Designing a nanobody against the response regulator SirA

The target was the response regulator SirA from Gammaproteobacteria.

Target sequence: MPTFDKELDTSGLNCPMPVMKTKKMLQSLEAGQVLHLLATDVGTKSDIPALVNKTGDQIVETSEEGGKFHFYIRKAS

Starting nanobody, numbered sequentially along the chain: QLQLVESGGGLVQAGGSMRLSCAASRNSSSGYEGWHRQAPGKQRELVAKIIYDNTTYADSVKGRFTISRDNTKNTVYLQMNSLKVEDTAVYYCAAFDDFDDRVYWGQGTQVTVSS

Predicted complex (target, then binder):
């Protein structure tokens, strides 16, 4: 698993809460920091890419494990 | 409180078109707006949503419905073309409000598609 600086677990939350909480967490990160996002809402597979396209941050890895979707997002400089 | 008001519903013949509007009482600047519907005896289901610049549609409406936004009027639209009897439902708009981290719903507007 990639290293990360912060973790946000949105398990059990439905659209739009995972993407909105992710937006707020990314706003608190410094450039180069990595957020590990966990989600159970299938909508995150499209919503998280839409968010990072808007913000300019980078998804550096995704996976599905343990019934959850995993996103590793690097805060842009 | 964010308030949402739907309009534009009514009776339309199958194959016809209709546009729903959802006016917000203020700019929420949330990046989420959506349309849901509930047919009699069924659960409320997502029809279309906007997440920032990304639109998503239920499979049953792809190619027929279009969601759009007019930021100058704080209004979200649902353009419904090639309507089918099975599109008959109460249509609700929803928006996320950044100020209190909650989803708000309109009162609903009835759409009835006759054969």
């Amino acid at each position: 698993m990639p290293t990360f600086d912060k973790e946000l677990d949105t398990s059990g939350l439905n659209c739009p809460m995972p993407v909105m909480k992710t937006k707020k967490m990314l706003q608190s990160l410094e450039a180069g920091q990595v957020l590990h996002l966990l989600a159970t809402d299938v909508g995150t597979k499209s919503d998280i890419p839409a968010l990072v396209n808007k913000t300019g941050d980078q998804i550096v890895e995704t996976s599905e494990e343990g019934g959850k979707f995993h996103f590793y997002i690097r805060k842009a400089s | 409180q964010l308030q949402l008001v739907e309009s534009g519903g009514g009776l339309v013949q199958a194959g016809g078109s209709m546009r729903l509007s959802c006016a917000a009482s203020r700019n929420s600047s949330s990046g989420y707006e959506g349309w849901h519907r509930q047919a009699p005896g069924k659960q409320r289901e997502l029809v279309a949503k906007i997440i920032y610049d990304n639109t998503t549609y239920a499979d049953s409406v792809k190619g027929r419905f279009t969601i759009s936004r007019d930021n100058t009027k704080n209004t979200v639209y649902l353009q419904m073309n090639s309507l089918k009897v099975e599109d008959t439902a109460v249509y609700y708009c929803a928006a996320f409000d950044d100020f209190d981290d909650r989803v708000y719903w309109g009162q609903g507007t009835q759409v009835t598609v006759s054969s």

Every structure and effect on binding described here was a prediction, presumably a reasonable guess, and none was measured.

We began with two mutations in the nanobody, S30A and F96Y. Ser30, in CDR1, only grazed the target's Met20 and Lys23, while Phe96, in CDR3, rested against its Met17 and Met20. The pair was predicted to be tolerated, with no real change, so the starting design remained our template, the best design so far. Both new residues kept the old contacts, suggesting that neither hydroxyl group mattered much here.

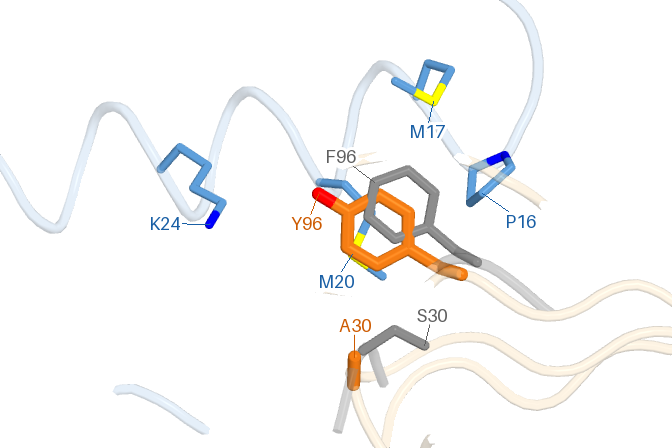
F96Y and S30A near the target's Met17 and Met20, with old side chains gray, new ones orange and target residues blue. These views use one predicted model apiece and draw its polar contacts as dashes; the description keeps to bonds found in a majority of the models.

The next step combined F96I, D101W and V103Y in CDR3. Phe96 lay on the two target methionines, Asp101 formed a salt bridge with the target's Lys24, and Val103 sat against its Pro16. By the score, the variant was far inferior. It had no reliable bound position, so we could only guess that losing a charge pair and adding two bulky rings had spoiled the fit.

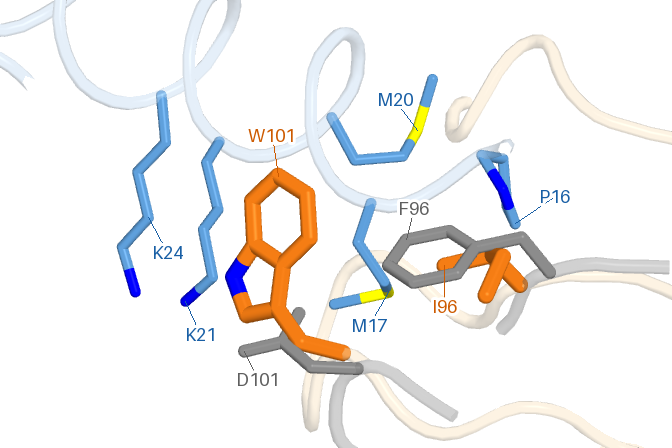
F96I and D101W beside the target's Pro16, Met17, Met20 and Lys24.

Then came Y32N and Y52Q. Tyr32, in CDR1, covered the target's Cys15 and Pro16, and Tyr52, in CDR2, leaned on its Leu51 and Lys54. Predicted affinity decreased sharply, and the nanobody could not be placed with confidence. Small polar amides were probably poor substitutes for broad aromatic faces, although either mutation might have been responsible.

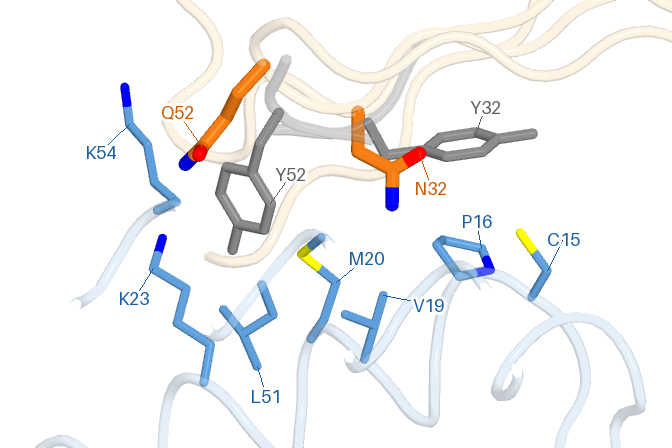
Y52Q and Y32N laid onto the template's pose, with the target's Cys15, Pro16, Leu51 and Lys54.

Within CDR2, we next had K49S, I51H and N54Y. Lys49 paired with the target's Asp47 and touched its Cys15, Ile51 lay against its Val19 and Asp47, and Asn54 met its Ala50. This set was computed to be unfavorable. Ser49 scarcely reached the target's Asp47, His51 hydrogen-bonded to that residue's backbone, and Tyr54 spread over the target's Pro49, Ala50 and Asn53. The new contacts apparently did not repay the losses, which included the salt bridge and the packing on Val19.

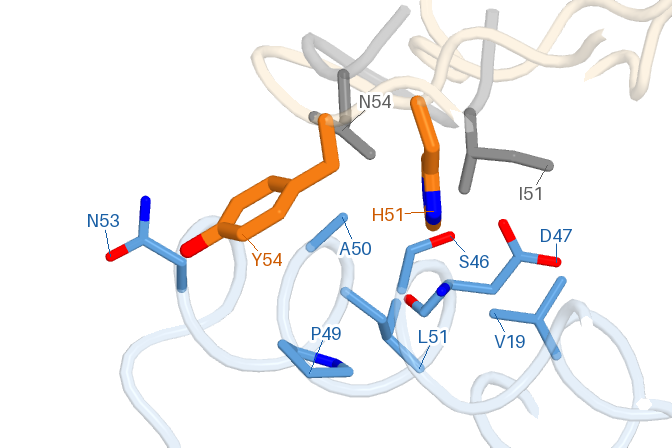
I51H and N54Y among the target's Val19, Asp47, Pro49, Ala50 and Asn53.

G31Y, I51N and Y52R followed. Gly31, in CDR1, just brushed the target's Met20, while Ile51 and Tyr52 between them covered its Val19, Asp47, Leu51 and Lys54. The combination was predicted to be severely damaging, and no dependable complex emerged. Polar groups may have suited the valine and leucine poorly, or a tyrosine may have been too large a replacement for glycine.

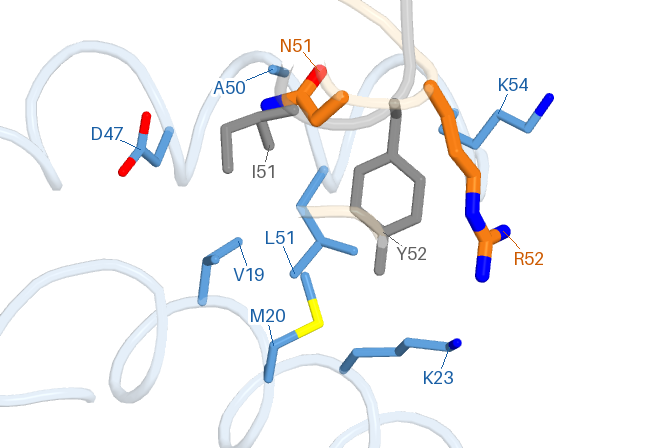
Y52R and I51N superimposed on the template's pose, near the target's Val19, Asp47, Leu51 and Lys54.

The following step paired G31A with I51L, again changing the glycine near the target's Met20 and the isoleucine on its Val19 and Asp47. Predicted affinity increased, and this design became the template. Ala31 now pressed against Met20, and the new leucine kept the isoleucine's partners. The nanobody's framework residue Leu46 also reached the target's Cys15, while its Asn54 eased away from the target's Ala50. The added methyl group plausibly filled a small gap, but neither mutation was tested alone.

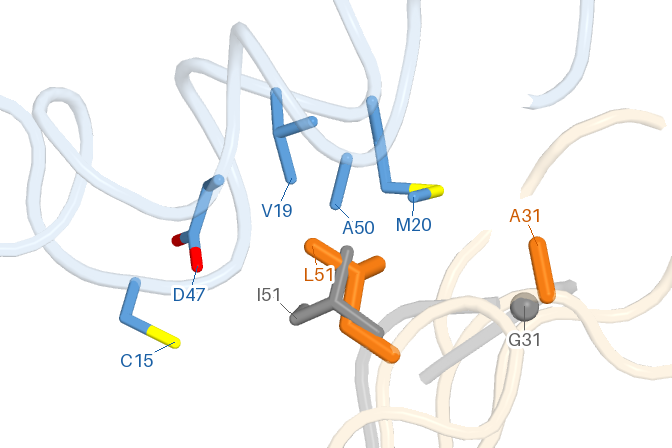
I51L and G31A with the target's Val19, Met20 and Asp47.

On that template came Y32M, K49N and F96Q. Tyr32 rested on the target's Cys15 and Pro16, Lys49 bridged to its Asp47, and Phe96 now lay against its Met20 and Lys23. The result was computed to be strongly unfavorable, with no trustworthy binding arrangement. Giving up two rings and a salt bridge at once probably left too little to hold the nanobody in place.

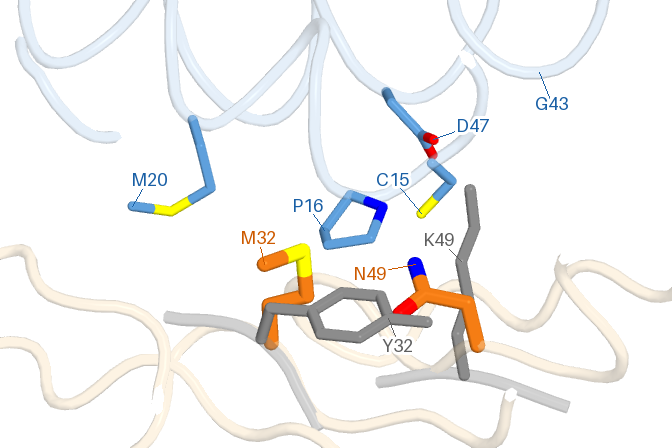
Y32M and K49N near the target's Cys15, Pro16 and Asp47.

Next were N54Y and F96Y. Asn54 only skimmed the target's Ala50, and Phe96 sat on its Met20 and Lys23. By the score this was about level with the template, which we kept. Tyr54 lay against the target's Ala50 and hydrogen-bonded to its Asn53, while Tyr96 held Met20 but lost Lys23. The gains and losses may have cancelled.

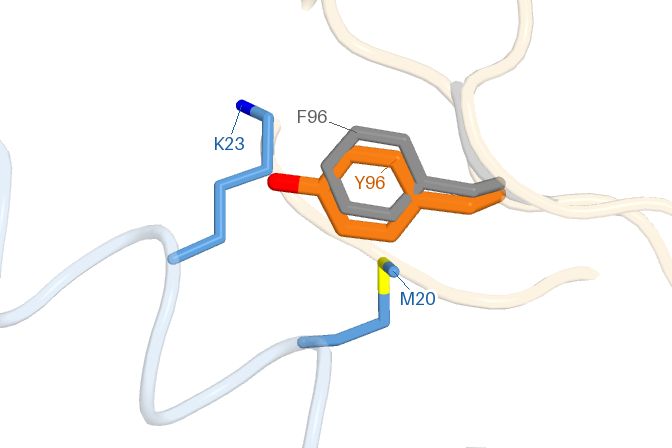
F96Y beside the target's Met20 and Lys23.

N54Y and F96Y then returned together with T56D, at a CDR2 threonine that had no consistent contact with the target. This trio was superior by the score, and all three mutations were carried forward. Tyr54 now hydrogen-bonded to the target's Ser46 and lay against both it and Ala50, and Tyr96 touched both Met20 and Lys23, although the nanobody's Lys49 left the target's Cys15. Only T56D distinguished this variant from the previous one, so it made the difference in this setting. Yet Asp56 hardly reached Ser46, and its effect may have been indirect, perhaps through the positioning of Tyr54.

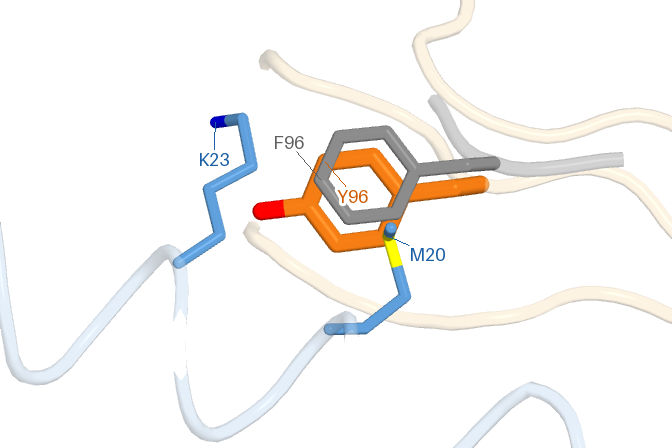
F96Y in the variant carrying T56D, with the target's Met20 and Lys23.

From there, the step was A31L with Y52A. In the new template, Ala31 touched the target's Lys23, and Tyr52 spanned its Lys23, Leu51 and Lys54. Predicted affinity decreased. Leu31 extended to the target's Met20, Lys23 and Lys54, but Ala52 retained only Lys54. A longer side chain in CDR1 seemingly could not stand in for the ring removed from CDR2.

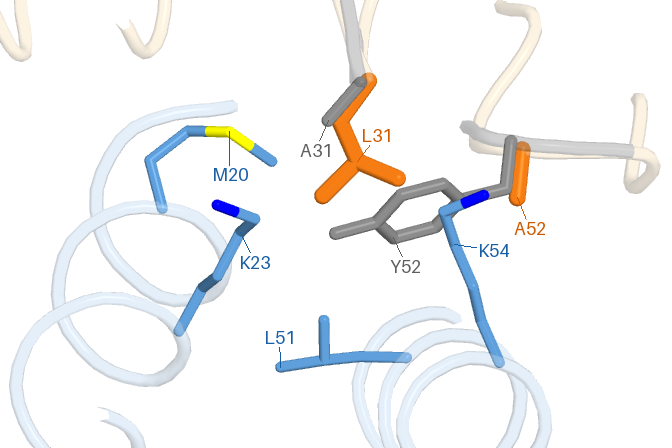
A31L and Y52A among the target's Met20, Lys23, Leu51 and Lys54.

A31Y, Y54D and V103P touched all three loops. Ala31 lay on the target's Lys23, Tyr54 on its Ser46 and Ala50, and Val103 on its Pro16 and Met17. Together they were predicted to be very damaging. Tyr31 found no additional partner, Asp54 merely grazed Ala50, Pro103 made no lasting contact, and the nanobody's Tyr32 lost the target's Met20. Thinner packing in several places was the likely cause.

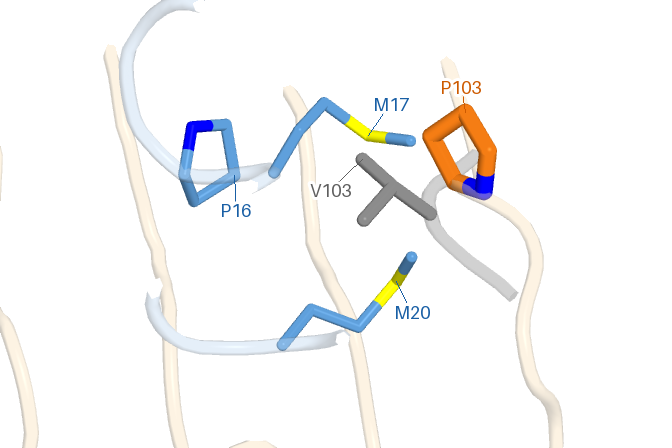
V103P near the target's Pro16, Met17 and Met20.

We then came to Y32R, L51A and Y52F. Tyr32 covered the target's Cys15, Pro16 and Met20, the nanobody's Leu51 met Val19 and Asp47 of the target, and Tyr52 lay across the target's Lys23, Leu51 and Lys54. This design was markedly inferior by the score, and its placement was uncertain. A charge on a nonpolar patch, or a gap left by alanine, could have explained that, and the subtler Y52F could not be judged separately.

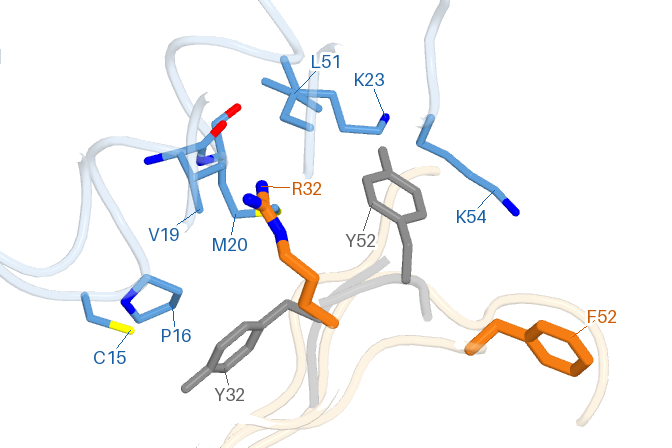
Y32R and Y52F overlaid on the template's pose, with the target's Cys15, Pro16, Met20, Leu51 and Lys54.

Another step brought A31V, L51I and Y54D. The alanine touched the target's Lys23, the leucine its Val19 and Asp47, and the tyrosine its Ser46 and Ala50. There was a large decrease in predicted affinity. Val31 shifted to the target's Met20 and Ile51 kept the same partners, but Asp54 lost the hydrogen bond and most of the packing. The nanobody's Tyr32 and Val103 also lost their methionine contacts. Y54D was a reasonable suspect, since it removed a ring and put a negative charge near a helix bearing Asp47.

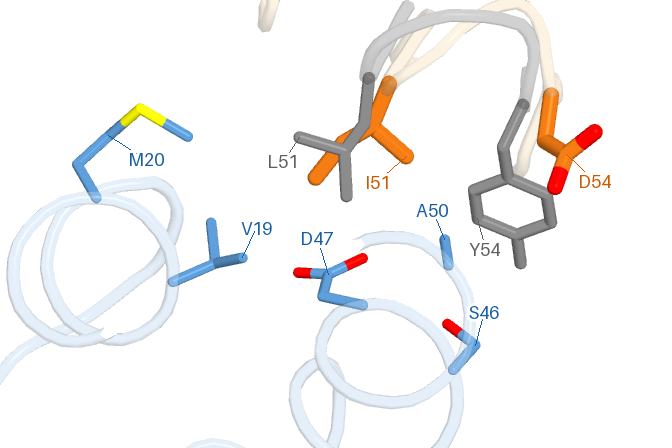
L51I and Y54D with the target's Val19, Ser46, Asp47 and Ala50.

Y32V, Y54I and V103S came next. Tyr32 and Val103 both rested on the target's Pro16 and nearby methionines, while Tyr54 hydrogen-bonded to its Ser46. These mutations were computed to be highly unfavorable, leaving no convincing model of the complex. Smaller side chains may have uncovered the proline, and an isoleucine side chain could offer no hydrogen bond.

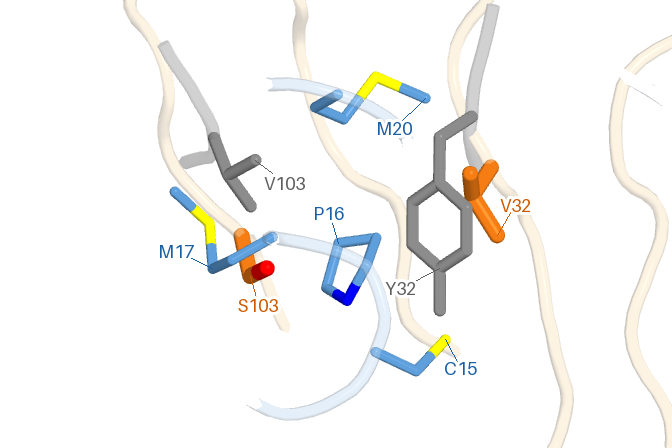
Y32V and V103S around the target's Cys15, Pro16, Met17 and Met20.

With Y54V and Y96F, we changed the tyrosine on the target's Ser46 and Ala50 and the one on its Met20 and Lys23. The pair proved inferior by the score. Val54 had no stable contact, and Phe96 kept only Met20. Since phenylalanine and tyrosine had looked much alike at position 96 earlier, valine's short reach seemed the likelier reason.

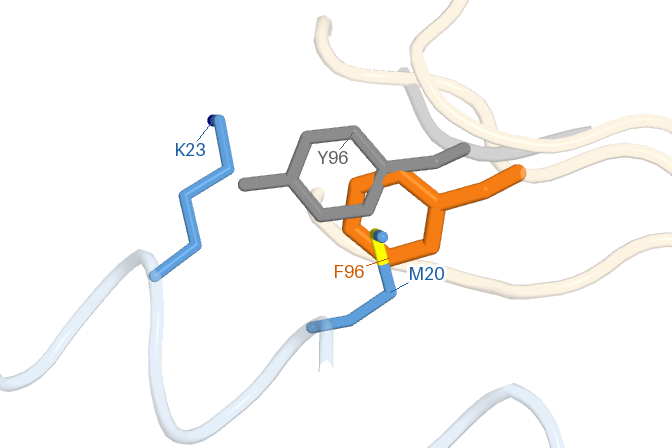
Y96F beside the target's Met20 and Lys23.

Three tyrosines changed in Y32F, Y52R and Y96W. On the target, Tyr32 contacted Cys15, Pro16 and Met20, Tyr52 contacted Lys23, Leu51 and Lys54, and Tyr96 contacted Met20 and Lys23. Predicted affinity decreased steeply, and the bound position was unresolved. Arginine might have been repelled by the two lysines, or tryptophan might have been crowded, but there were no reliable contacts to check.

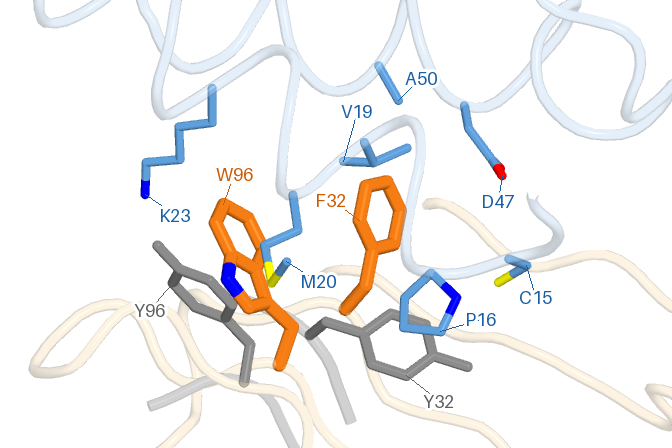
Y32F and Y96W near the target's Cys15, Pro16, Met20 and Lys23.

Y54T and Y96I revisited the ring on the target's Ser46 and Ala50 and the ring on its Met20 and Lys23. This step was predicted to be damaging. Thr54 only brushed Ala50, and Ile96 settled on the target's Pro16 and Met20. The nanobody's Asp101 gained a salt bridge to Lys23, and its Val103 replaced Tyr32 against Met20. That rearrangement apparently did not make up for two shorter side chains.

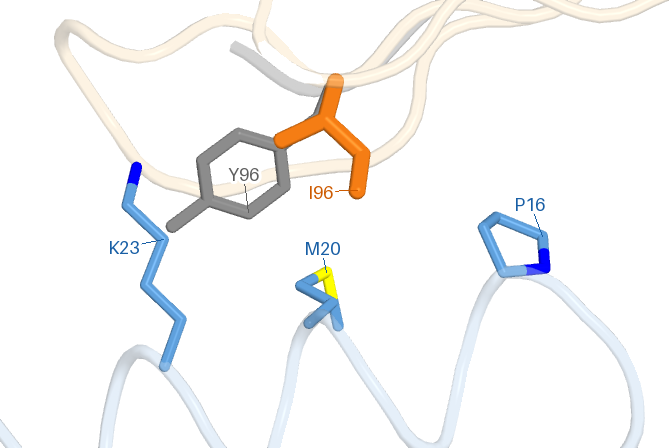
Y96I with the target's Pro16, Met20 and Lys23.

Then we had S29G, L51I and D101N. Ser29, in CDR1, made no persistent contact, the leucine lay on the target's Val19 and Asp47, and Asp101 rested against its Lys24, by now without a salt bridge. The combination was predicted to be advantageous and became the template. Gly29 stayed clear of the target, Ile51 and Asn101 kept their predecessors' partners, and the nanobody's Val103 gained the target's Met20. That extra packing may have helped, but the contacts did not reveal which mutation mattered.

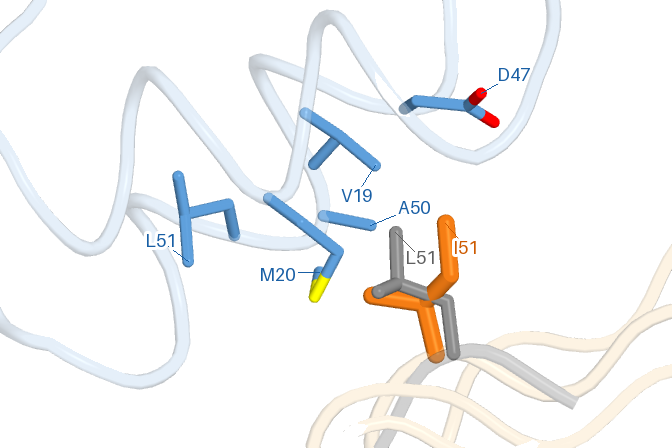
L51I beside the target's Val19, Met20 and Asp47.

This design was the best overall, far superior to the start by the score, and its interface was predicted with confidence. It carried S29G, G31A, N54Y, T56D, F96Y and D101N, with position 51 back at isoleucine.

Final nanobody: QLQLVESGGGLVQAGGSMRLSCAASRNSGSAYEGWHRQAPGKQRELVAKIIYDYTDYADSVKGRFTISRDNTKNTVYLQMNSLKVEDTAVYYCAAYDDFDNRVYWGQGTQVTVSS

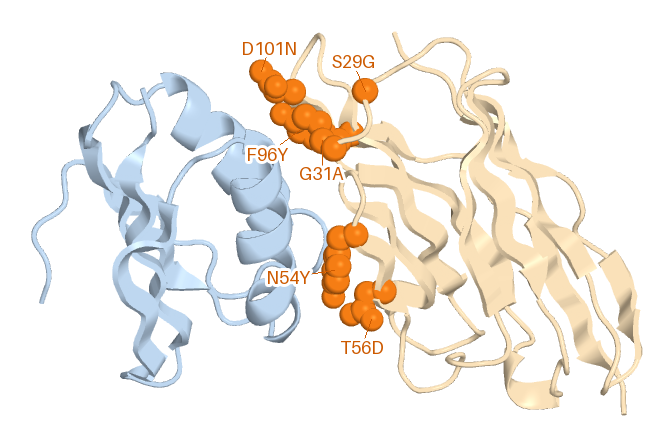
The whole final complex, with the target pale blue, the nanobody pale orange and side chains that differ from the start as orange spheres.

So what did SirA want from a binder? The predictions favored nonpolar cover for its Cys15, Pro16, Met17 and Met20, supplied by the nanobody's Tyr32, Val103, a small alanine at 31 and tyrosine or phenylalanine at 96, with framework residues Leu46 and Trp105 alongside. In CDR2, they favored isoleucine or leucine at 51 against the target's Val19, tyrosine at 52 against its Lys54, and tyrosine at 54 reaching its Ser46 and Ala50, accompanied by aspartate at 56. Salt bridges completed the modelled interface, joining the nanobody's Lys49, Asp53 and Asp98 to the target's Asp47, Lys54 and Lys23, respectively, while neutral asparagine sufficed at 101.

The predictions disfavored every variant that replaced the nanobody's Tyr32, Lys49, Tyr52 or Val103, made position 51 small or polar, or shortened Tyr54, especially to aspartate. Those mutations always came in company, so they marked features worth preserving without establishing what each contributed alone.